# Nanobody design against a DUF6894 domain-containing protein

The target, a DUF6894 domain-containing protein from Alphaproteobacteria: MPRYYFDIDDIEKRPDDEGEELEGLNAARIHAVTLSGELLKNFPDRFWSVGQWNVSCRDETGLILFVLHFFAQEAPAMGIPRGQAHERP

The starting nanobody, numbered sequentially like the target: QVQLQESGGGLVQAGGSLRLSCAASGNTIRGYLVGWYRQAPGKEREFVAGIYRNYTMYADSVKGRFTISRDNAKNTVYLQMNSLKPEDTAVYYCAAFDIRSAEYYWGQGTQVTVSS

Computed backbone of the complex, before any changes:
């Protein structure tokens, strides 16, 4: 079975060095969504602290197959600096 | 399916340390998102720390004091708790989330009591 790697990027980059054997790309897409959902559920306050949070999927050759982006953008009428928090490492 | 057994709880003085263990059987822990949760009397269960591969997560209240880790060879996840405070007193639960099935598996909990 193909092996897929799920890198989680917030203010700290933590590449997946183990990976997961899955039946194919559709299984990898579902895996990434399920993983992302559960991680975000555990960290609602952290998400707002960092402002941007991503999960990317790579194959065995290191090719990025897709990226899930999670971010919030406040309406312009709020006057609050948007995106400034997720520009930090 | 996976079965989880917590150990390492007990009574400790404020400022002290404990290491909790979550030993898994029935399946390897390496594919799970594993977390520690705690519940003090009269309060709702709250997230403490979690681990998936090399990605670790901490509640703000424990960041810098607690460290989650795993040992795949022993099929065990650890929570090292340093600089303990009376506010850390709770029953601590280990949970494993199987991403493939979206199912949770819980241990029975271990009591941690921090006296001043």
């Amino acid at each position: 079975m193909p092996r897929y790697y799920f890198d989680i990027d917030d203010i700290e980059k933590r590449p997946d060095d183990e990976g997961e054997e899955l039946e194919g790309l559709n299984a990898a897409r579902i895996h990434a969504v399920t993983l992302s959902g559960e991680l975000l559920k555990n960290f609602p306050d952290r998400f707002w602290s960092v402002g941007q949070w991503n999960v990317s999927c790579r194959d065995e050759t290191g090719l990025i197959l897709f990226v899930l982006h999670f971010f919030a953008q406040e309406a312009p009428a709020m006057g609050i600096p948007r995106g400034q928090a997720h520009e930090r490492p | 399916q996976v079965q989880l057994q917590e150990s390492g709880g007990g009574l400790v003085q404020a400022g002290g340390s404990l290491r909790l263990s979550c030993a898994a059987s029935g399946n390897t822990i390496r594919g799970y998102l594993v977390g520690w949760y705690r519940q003090a009397p009269g309060k709702e269960r709250e997230f403490v720390a979690g681990i998936y591969r090399n990605y670790t997560m901490y509640a703000d209240s424990v960041k810098g004091r607690f460290t989650i880790s795993r040992d795949n060879a022993k099929n065990t996840v650890y929570l090292q708790m340093n600089s303990l405070k009376p506010e850390d007193t709770a029953v601590y639960y280990c949970a494993a989330f199987d991403i493939r099935s979206a199912e949770y598996y819980w241990g029975q909990g271990t009591q941690v009591t921090v006296s001043s």

All structures and changes in binding described here come from prediction, not experiment.

## CDR1 and CDR3

What happens when the nanobody takes G31->Y in CDR1 and F97->M in CDR3? Predicted affinity falls sharply, and the variant has no reliable modelled pose. Binder G31 only grazes target E20, while binder F97 rests against T34 and E38 on a target helix. A tyrosine may not fit where glycine sits, or flexible methionine may be a poor substitute for a rigid ring, but this round cannot separate the two. The starting design remains the template, the best design so far, on which each round builds.

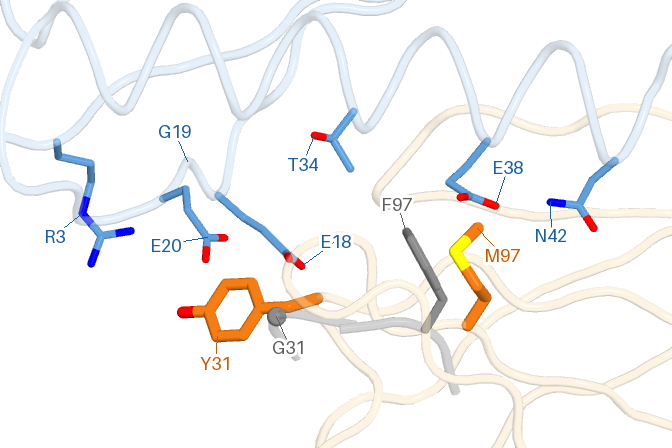
Binder replacements G31->Y and F97->M near target E20, T34 and E38, with old side chains in gray, new ones in orange and target residues in blue. In every panel, a dashed line is a polar contact in that particular model; the description keeps to bonds found in a majority of the models.

## CDR2 and the acidic loop

How does the complex respond to R53->H and M57->I, both in CDR2? The modelled interaction gets stronger. Binder R53 forms salt bridges with D16, E18 and E20 in an acidic target loop. Histidine gives these up, but hydrogen-bonds to D16 and E20 and lies against D16, E18, G19 and E20. A compact polar ring may therefore suit this loop without needing arginine's charge.

At binder position 57, methionine touches target L39 and F43, whereas isoleucine touches F43 and R46. Nearby, binder Y52 gains a hydrogen bond to target E20, and binder Y55 loses contact with target R14. Neither replacement can be credited alone, and both enter the template.

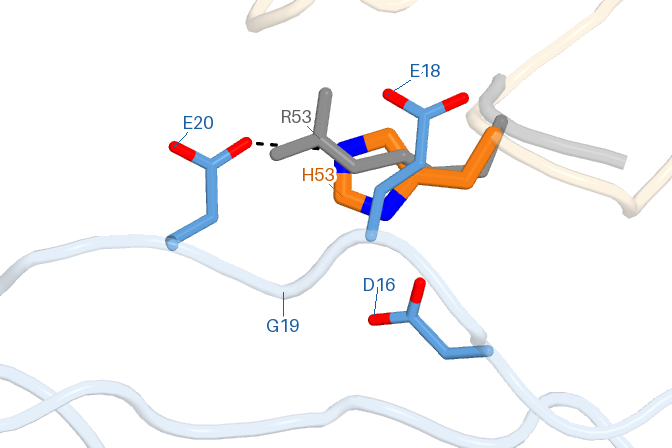
Binder R53->H beside target D16, E18, G19 and E20.

What does H53->Y do at the same spot? Computed binding goes down steeply, and no pose can be trusted. Binder H53 both fits against the acidic loop and hydrogen-bonds to it. Tyrosine is longer and carries its polar group at the far tip, so it probably cannot do both jobs in that space. The template keeps histidine.

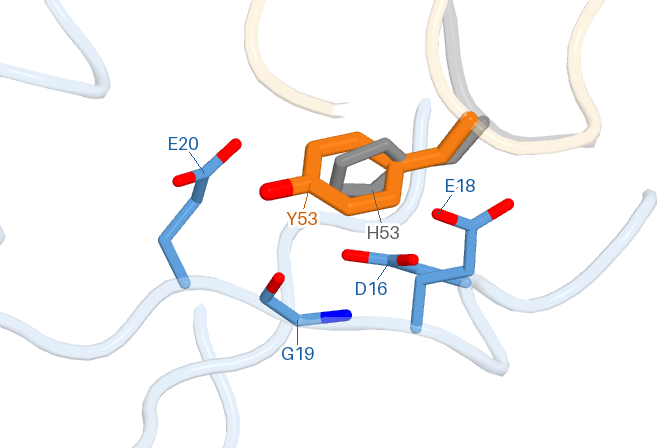
Binder H53->Y, laid onto the template's pose, with target D16, E18, G19 and E20.

And if H53->Y comes together with I99->T in CDR3? The pair is predicted to destabilize the complex severely, again leaving the pose uncertain. Binder I99 sits against H31, T34 and L35 of the target helix, and threonine would offer them a smaller, more polar surface. Since the tyrosine alone already causes a large loss, this round shows only that threonine does not rescue it. Neither is kept.

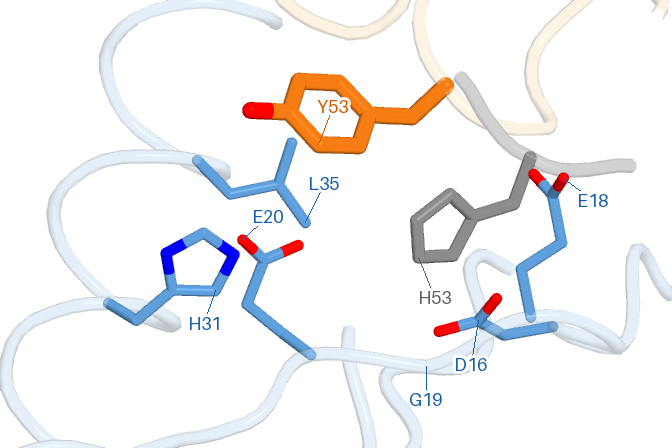
Binder H53->Y, with target D16, E18, G19, E20, H31 and L35 drawn.

## The patch around target I8 and L39

How does Y55->W in CDR2 fare? Predicted affinity is about unchanged. Binder Y55 lies against target I8, D10 and L39, with a hydrogen bond to D10. Tryptophan loses D10 but keeps I8 and L39 and reaches the target's W53. Elsewhere, binder framework residue N72 gains a hydrogen bond to target E18. This largely hydrophobic patch appears to accept a bigger ring without rewarding it, and the template retains tyrosine.

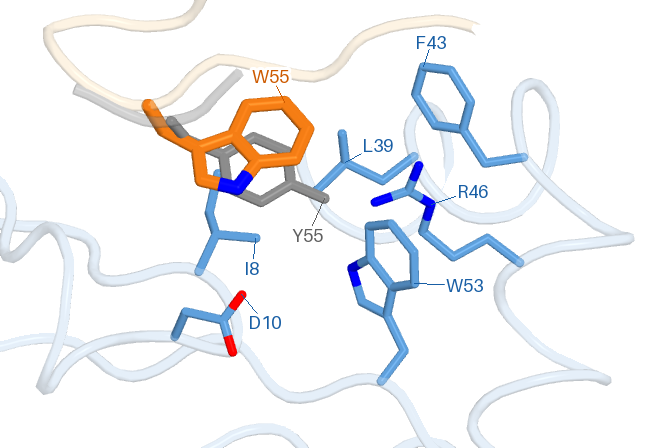
Binder Y55->W among target I8, D10, L39, F43, R46 and W53.

What follows from R30->I in CDR1 combined with Y55->F? Computed binding stays roughly level. In this template, binder R30 only brushes target E18 and E20, and isoleucine just brushes E18, so little is at stake there. Phenylalanine lacks the hydroxyl that bonds to target D10 but still covers I8 and L39, while binder I57 picks up contact with target W53. The ring at position 55 seems to matter more than its hydrogen bond, although the replacements could offset each other. The template is unchanged.

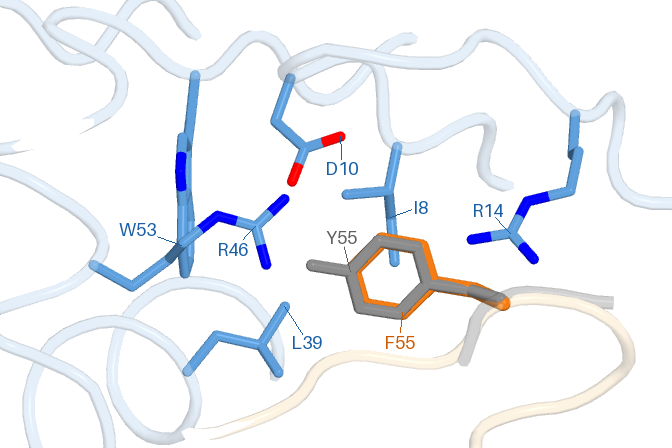
Binder Y55->F with target I8, D10, R14, L39, R46 and W53.

What is the effect of Y55->D alongside I99->V? The modelled interaction gets weaker. Aspartate touches target I8 and hydrogen-bonds to its backbone, but loses D10 and L39 and brings a negative charge close to target D7. Binder Y52 also comes to touch I8. Valine at binder position 99 keeps isoleucine's contacts with target H31, T34 and L35. The contacts thus point to aspartate as the likelier cause, though this round does not isolate it. Both replacements are dropped.

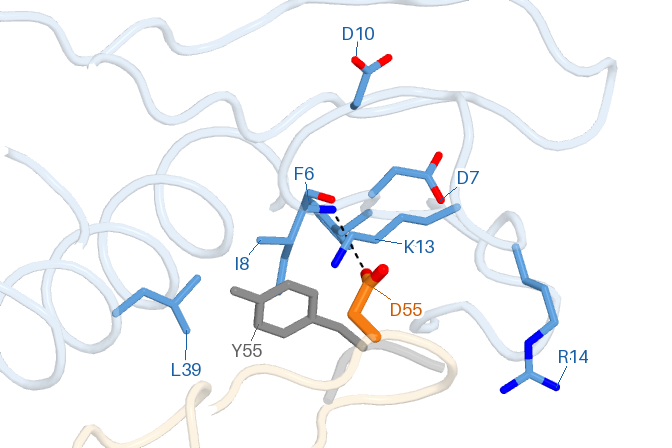
Binder Y55->D near target F6, D7, I8, D10, R14 and L39.

## The target helix and the neighbouring loop

What comes of L33->T in CDR1 with Y104->R in CDR3? Predicted affinity rises. Binder Y104 rests on target E38 and hydrogen-bonds to E38 and N42. Arginine trades these contacts for a salt bridge with E38, at the price of lying near the positive target K41. Binder L33 touches target E38 and L39, while the smaller threonine touches only E38. Binder N72 also gains a hydrogen bond to target E18.

Charge pairing with E38 is a plausible source of the gain, but threonine may contribute too. The template takes both replacements.

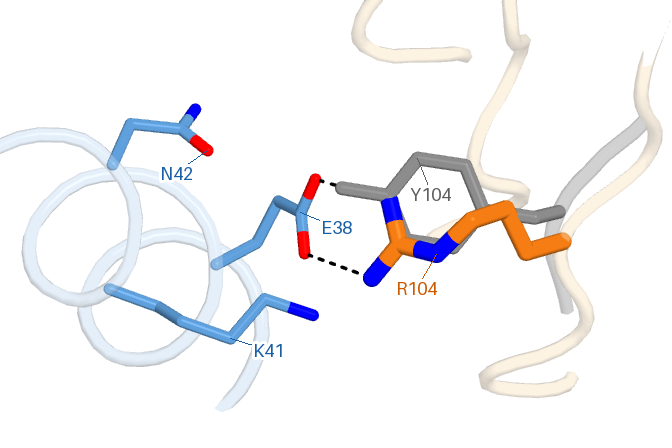
Binder Y104->R beside target E38, K41 and N42.

Where do R30->Y and Y52->F lead? Computed binding drops a long way, with no dependable pose. Binder R30 now lies against target E18 and near the like-charged R3, so tyrosine would remove a possible repulsion while adding a bulky ring. Binder Y52 rests on target L35 and hydrogen-bonds to both E20 in the loop and H31 in the helix. Phenylalanine cannot make those side-chain bonds, which may explain the loss, although the replacement at position 30 could share the blame. Neither is carried forward.

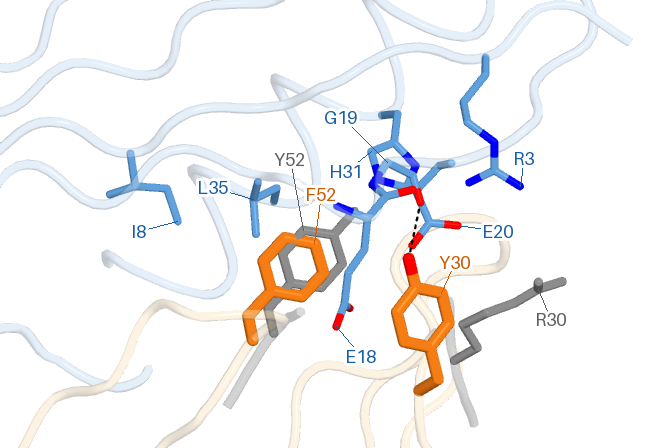
Binder R30->Y and Y52->F with target R3, E18, G19, E20, H31 and L35.

How does the design fare with arginine at two positions, N54->R in CDR2 and I99->R in CDR3? Predicted affinity falls heavily, and the nanobody cannot be placed with confidence. Binder N54 lies against target R14, bonding to it through its own backbone, and also hydrogen-bonds to the backbone of target P15. An arginine here could be repelled by R14. At binder position 99, a long, charged side chain would replace a compact hydrophobic one against target H31, T34 and L35. Either could be damaging, and the template stays as it is.

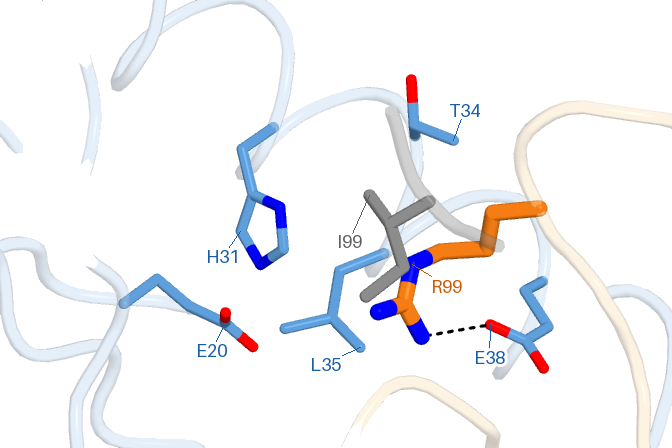
Binder I99->R near target E20, H31, T34, L35 and E38.

What does H53->Y do now that the template carries T33 and R104? The modelled interaction again gets far weaker, and no convincing pose emerges. Binder H53 has the same hydrogen bonds to target D16 and E20 and the same close fit along the loop as before. The repeated result suggests a local mismatch with tyrosine that the changes at the helix do not relieve. Histidine stays.

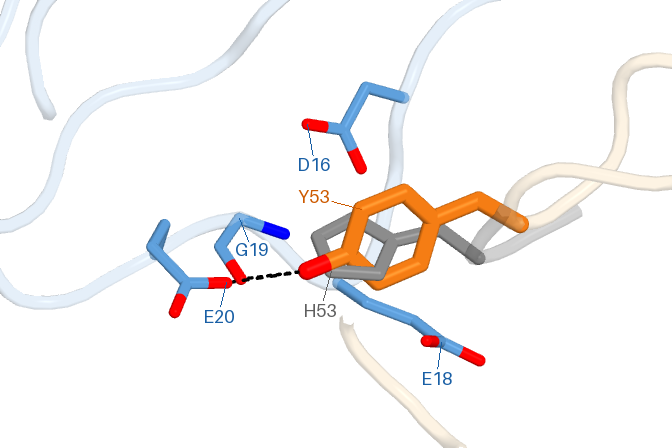
Binder H53->Y against target D16, E18, G19 and E20.

## CDR2 across the strand and helix surfaces

What does Y55->D do on its own? It is predicted to destabilize the complex greatly. Of tyrosine's contacts with target I8, D10 and L39, aspartate keeps only I8, and the hydrogen bond to D10 disappears. This round isolates the replacement, and suggests that a short, charged side chain leaves the hydrophobic patch poorly covered. The template keeps Y55.

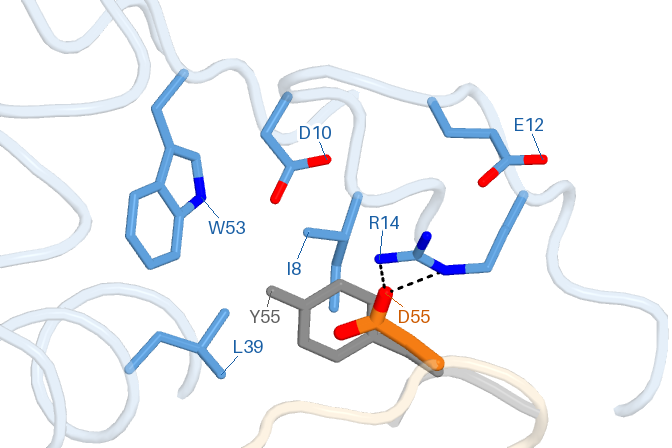
Binder Y55->D with target I8, D10, R14, L39 and W53.

What about Y55->A together with I99->M? Computed binding goes down by a wide margin. Alanine loses target I8, D10 and L39 and touches only R14, whereas methionine preserves the contacts with target H31, T34 and L35. Binder Y52 loses its hydrogen bond to target E20, and a new salt bridge between binder D60 and target R46 does not make up the difference. Removing the ring is the likelier cause, since alanine vacates the patch without adding a charge, but methionine is not tested alone. Neither is kept.

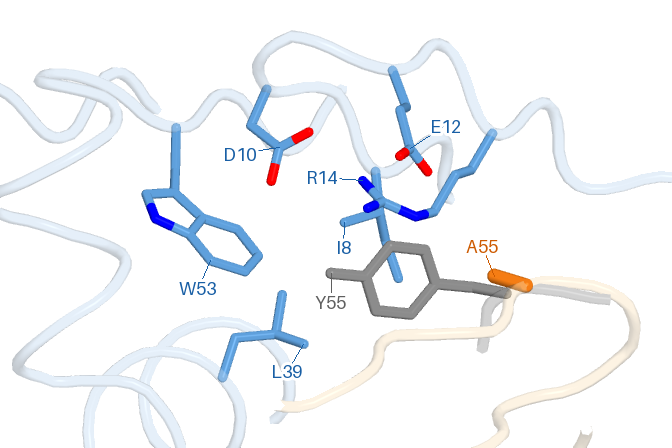
Binder Y55->A with target I8, D10, R14, L39 and W53.

How does Y58->V in CDR2 affect the complex? The modelled interaction gets stronger. Binder Y58 has no consistent contact with the target, and valine only skims target F43, so the contacts do not explain the gain. An indirect effect on how CDR2 sits is possible. Valine joins the template.

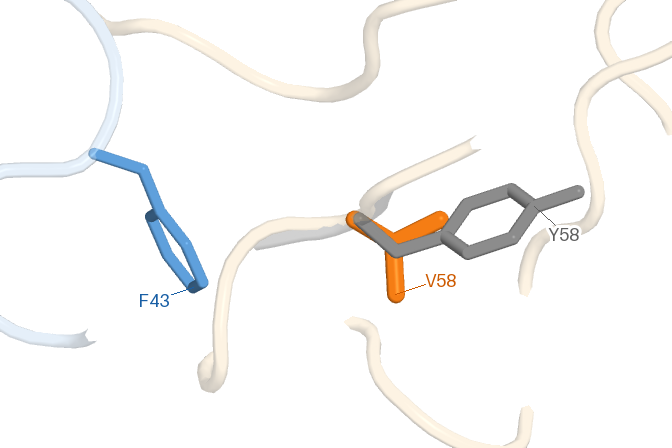
Binder Y58->V near target F43.

What results from Y52->S paired with I99->P? Predicted affinity falls steeply, and the pose is left unresolved. Serine keeps a hydroxyl but is probably too short to link target E20 and H31 or to cover L35 as binder Y52 does. Proline restricts the backbone and could bend CDR3 away from target H31, T34 and L35, where binder I99 sits. Their separate effects are unknown, and both are discarded.

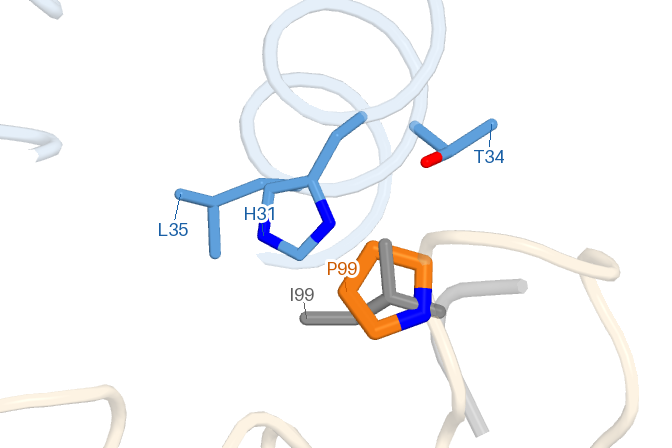
Binder I99->P beside target H31, T34 and L35.

How do Y55->V and V58->A play out? Together they are predicted to destabilize the complex markedly. In this template, binder Y55 covers target I8, D10 and L39 and hydrogen-bonds to D10 and W53. Valine gives up all of this and touches only target R14. Alanine at binder position 58 makes just glancing contact with target F43 and R46.

Binder N54 gains hydrogen bonds and close contact with target D17, but binder Y52, I57 and R70 lose their links to target E20, R46 and E18, respectively. The alanine's share is unknown, yet the result fits the other rounds at position 55: a small side chain seems inadequate even when it is hydrophobic. The template is retained.

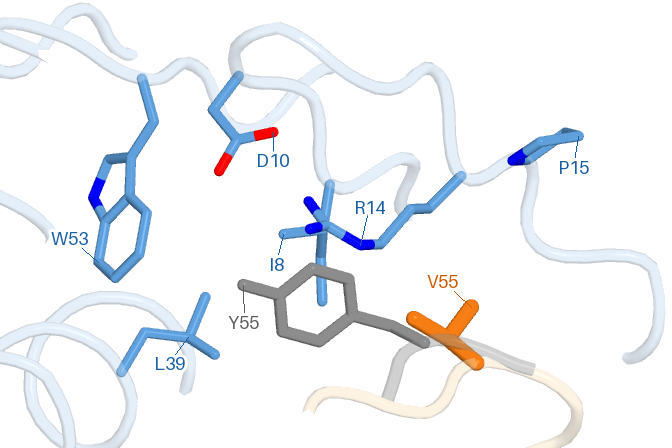
Binder Y55->V with target I8, D10, R14, P15, L39 and W53.

## The whole interface

The best design carries L33->T, R53->H, M57->I, Y58->V and Y104->R. Its predicted binding is far stronger than that of the starting nanobody, and its interface is modelled with confidence.

Its sequence: QVQLQESGGGLVQAGGSLRLSCAASGNTIRGYTVGWYRQAPGKEREFVAGIYHNYTIVADSVKGRFTISRDNAKNTVYLQMNSLKPEDTAVYYCAAFDIRSAERYWGQGTQVTVSS

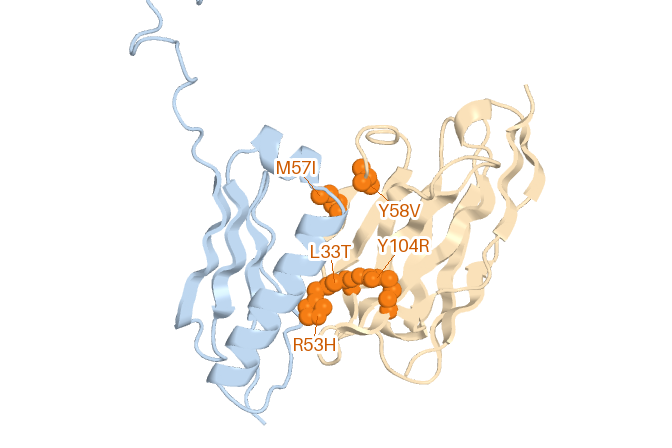
The whole final complex, with the target in pale blue, the binder in pale orange and the side chains that differ from the start as orange spheres.

The predictions favor an aromatic ring at binder position 55, over target I8 and L39. Tyrosine, tryptophan and phenylalanine appear comparable there. At the acidic loop they favor histidine at binder position 53, next to a Y52 whose hydroxyl links target E20 and H31. Binder R30, R70 and N72 add polar contacts with target E18, though R30 appears replaceable.

Along the target helix, the favored design places hydrophobic F97 against T34 and E38, and I99 against H31, T34 and L35. Both positions are varied only in pairs, so their exact needs are less certain. Binder R104 and T33 meet target E38, and binder I57 rests on target F43 and R46, each adopted as part of a paired replacement. Valine is preferred to tyrosine at binder position 58, for reasons that remain unclear.

The predictions argue most clearly against tyrosine at binder position 53 and against small or acidic side chains at 55. On the weaker evidence of paired replacements, they also discourage giving up Y52, putting a bulky residue at 31, placing arginine at 54, or placing arginine or proline at 99.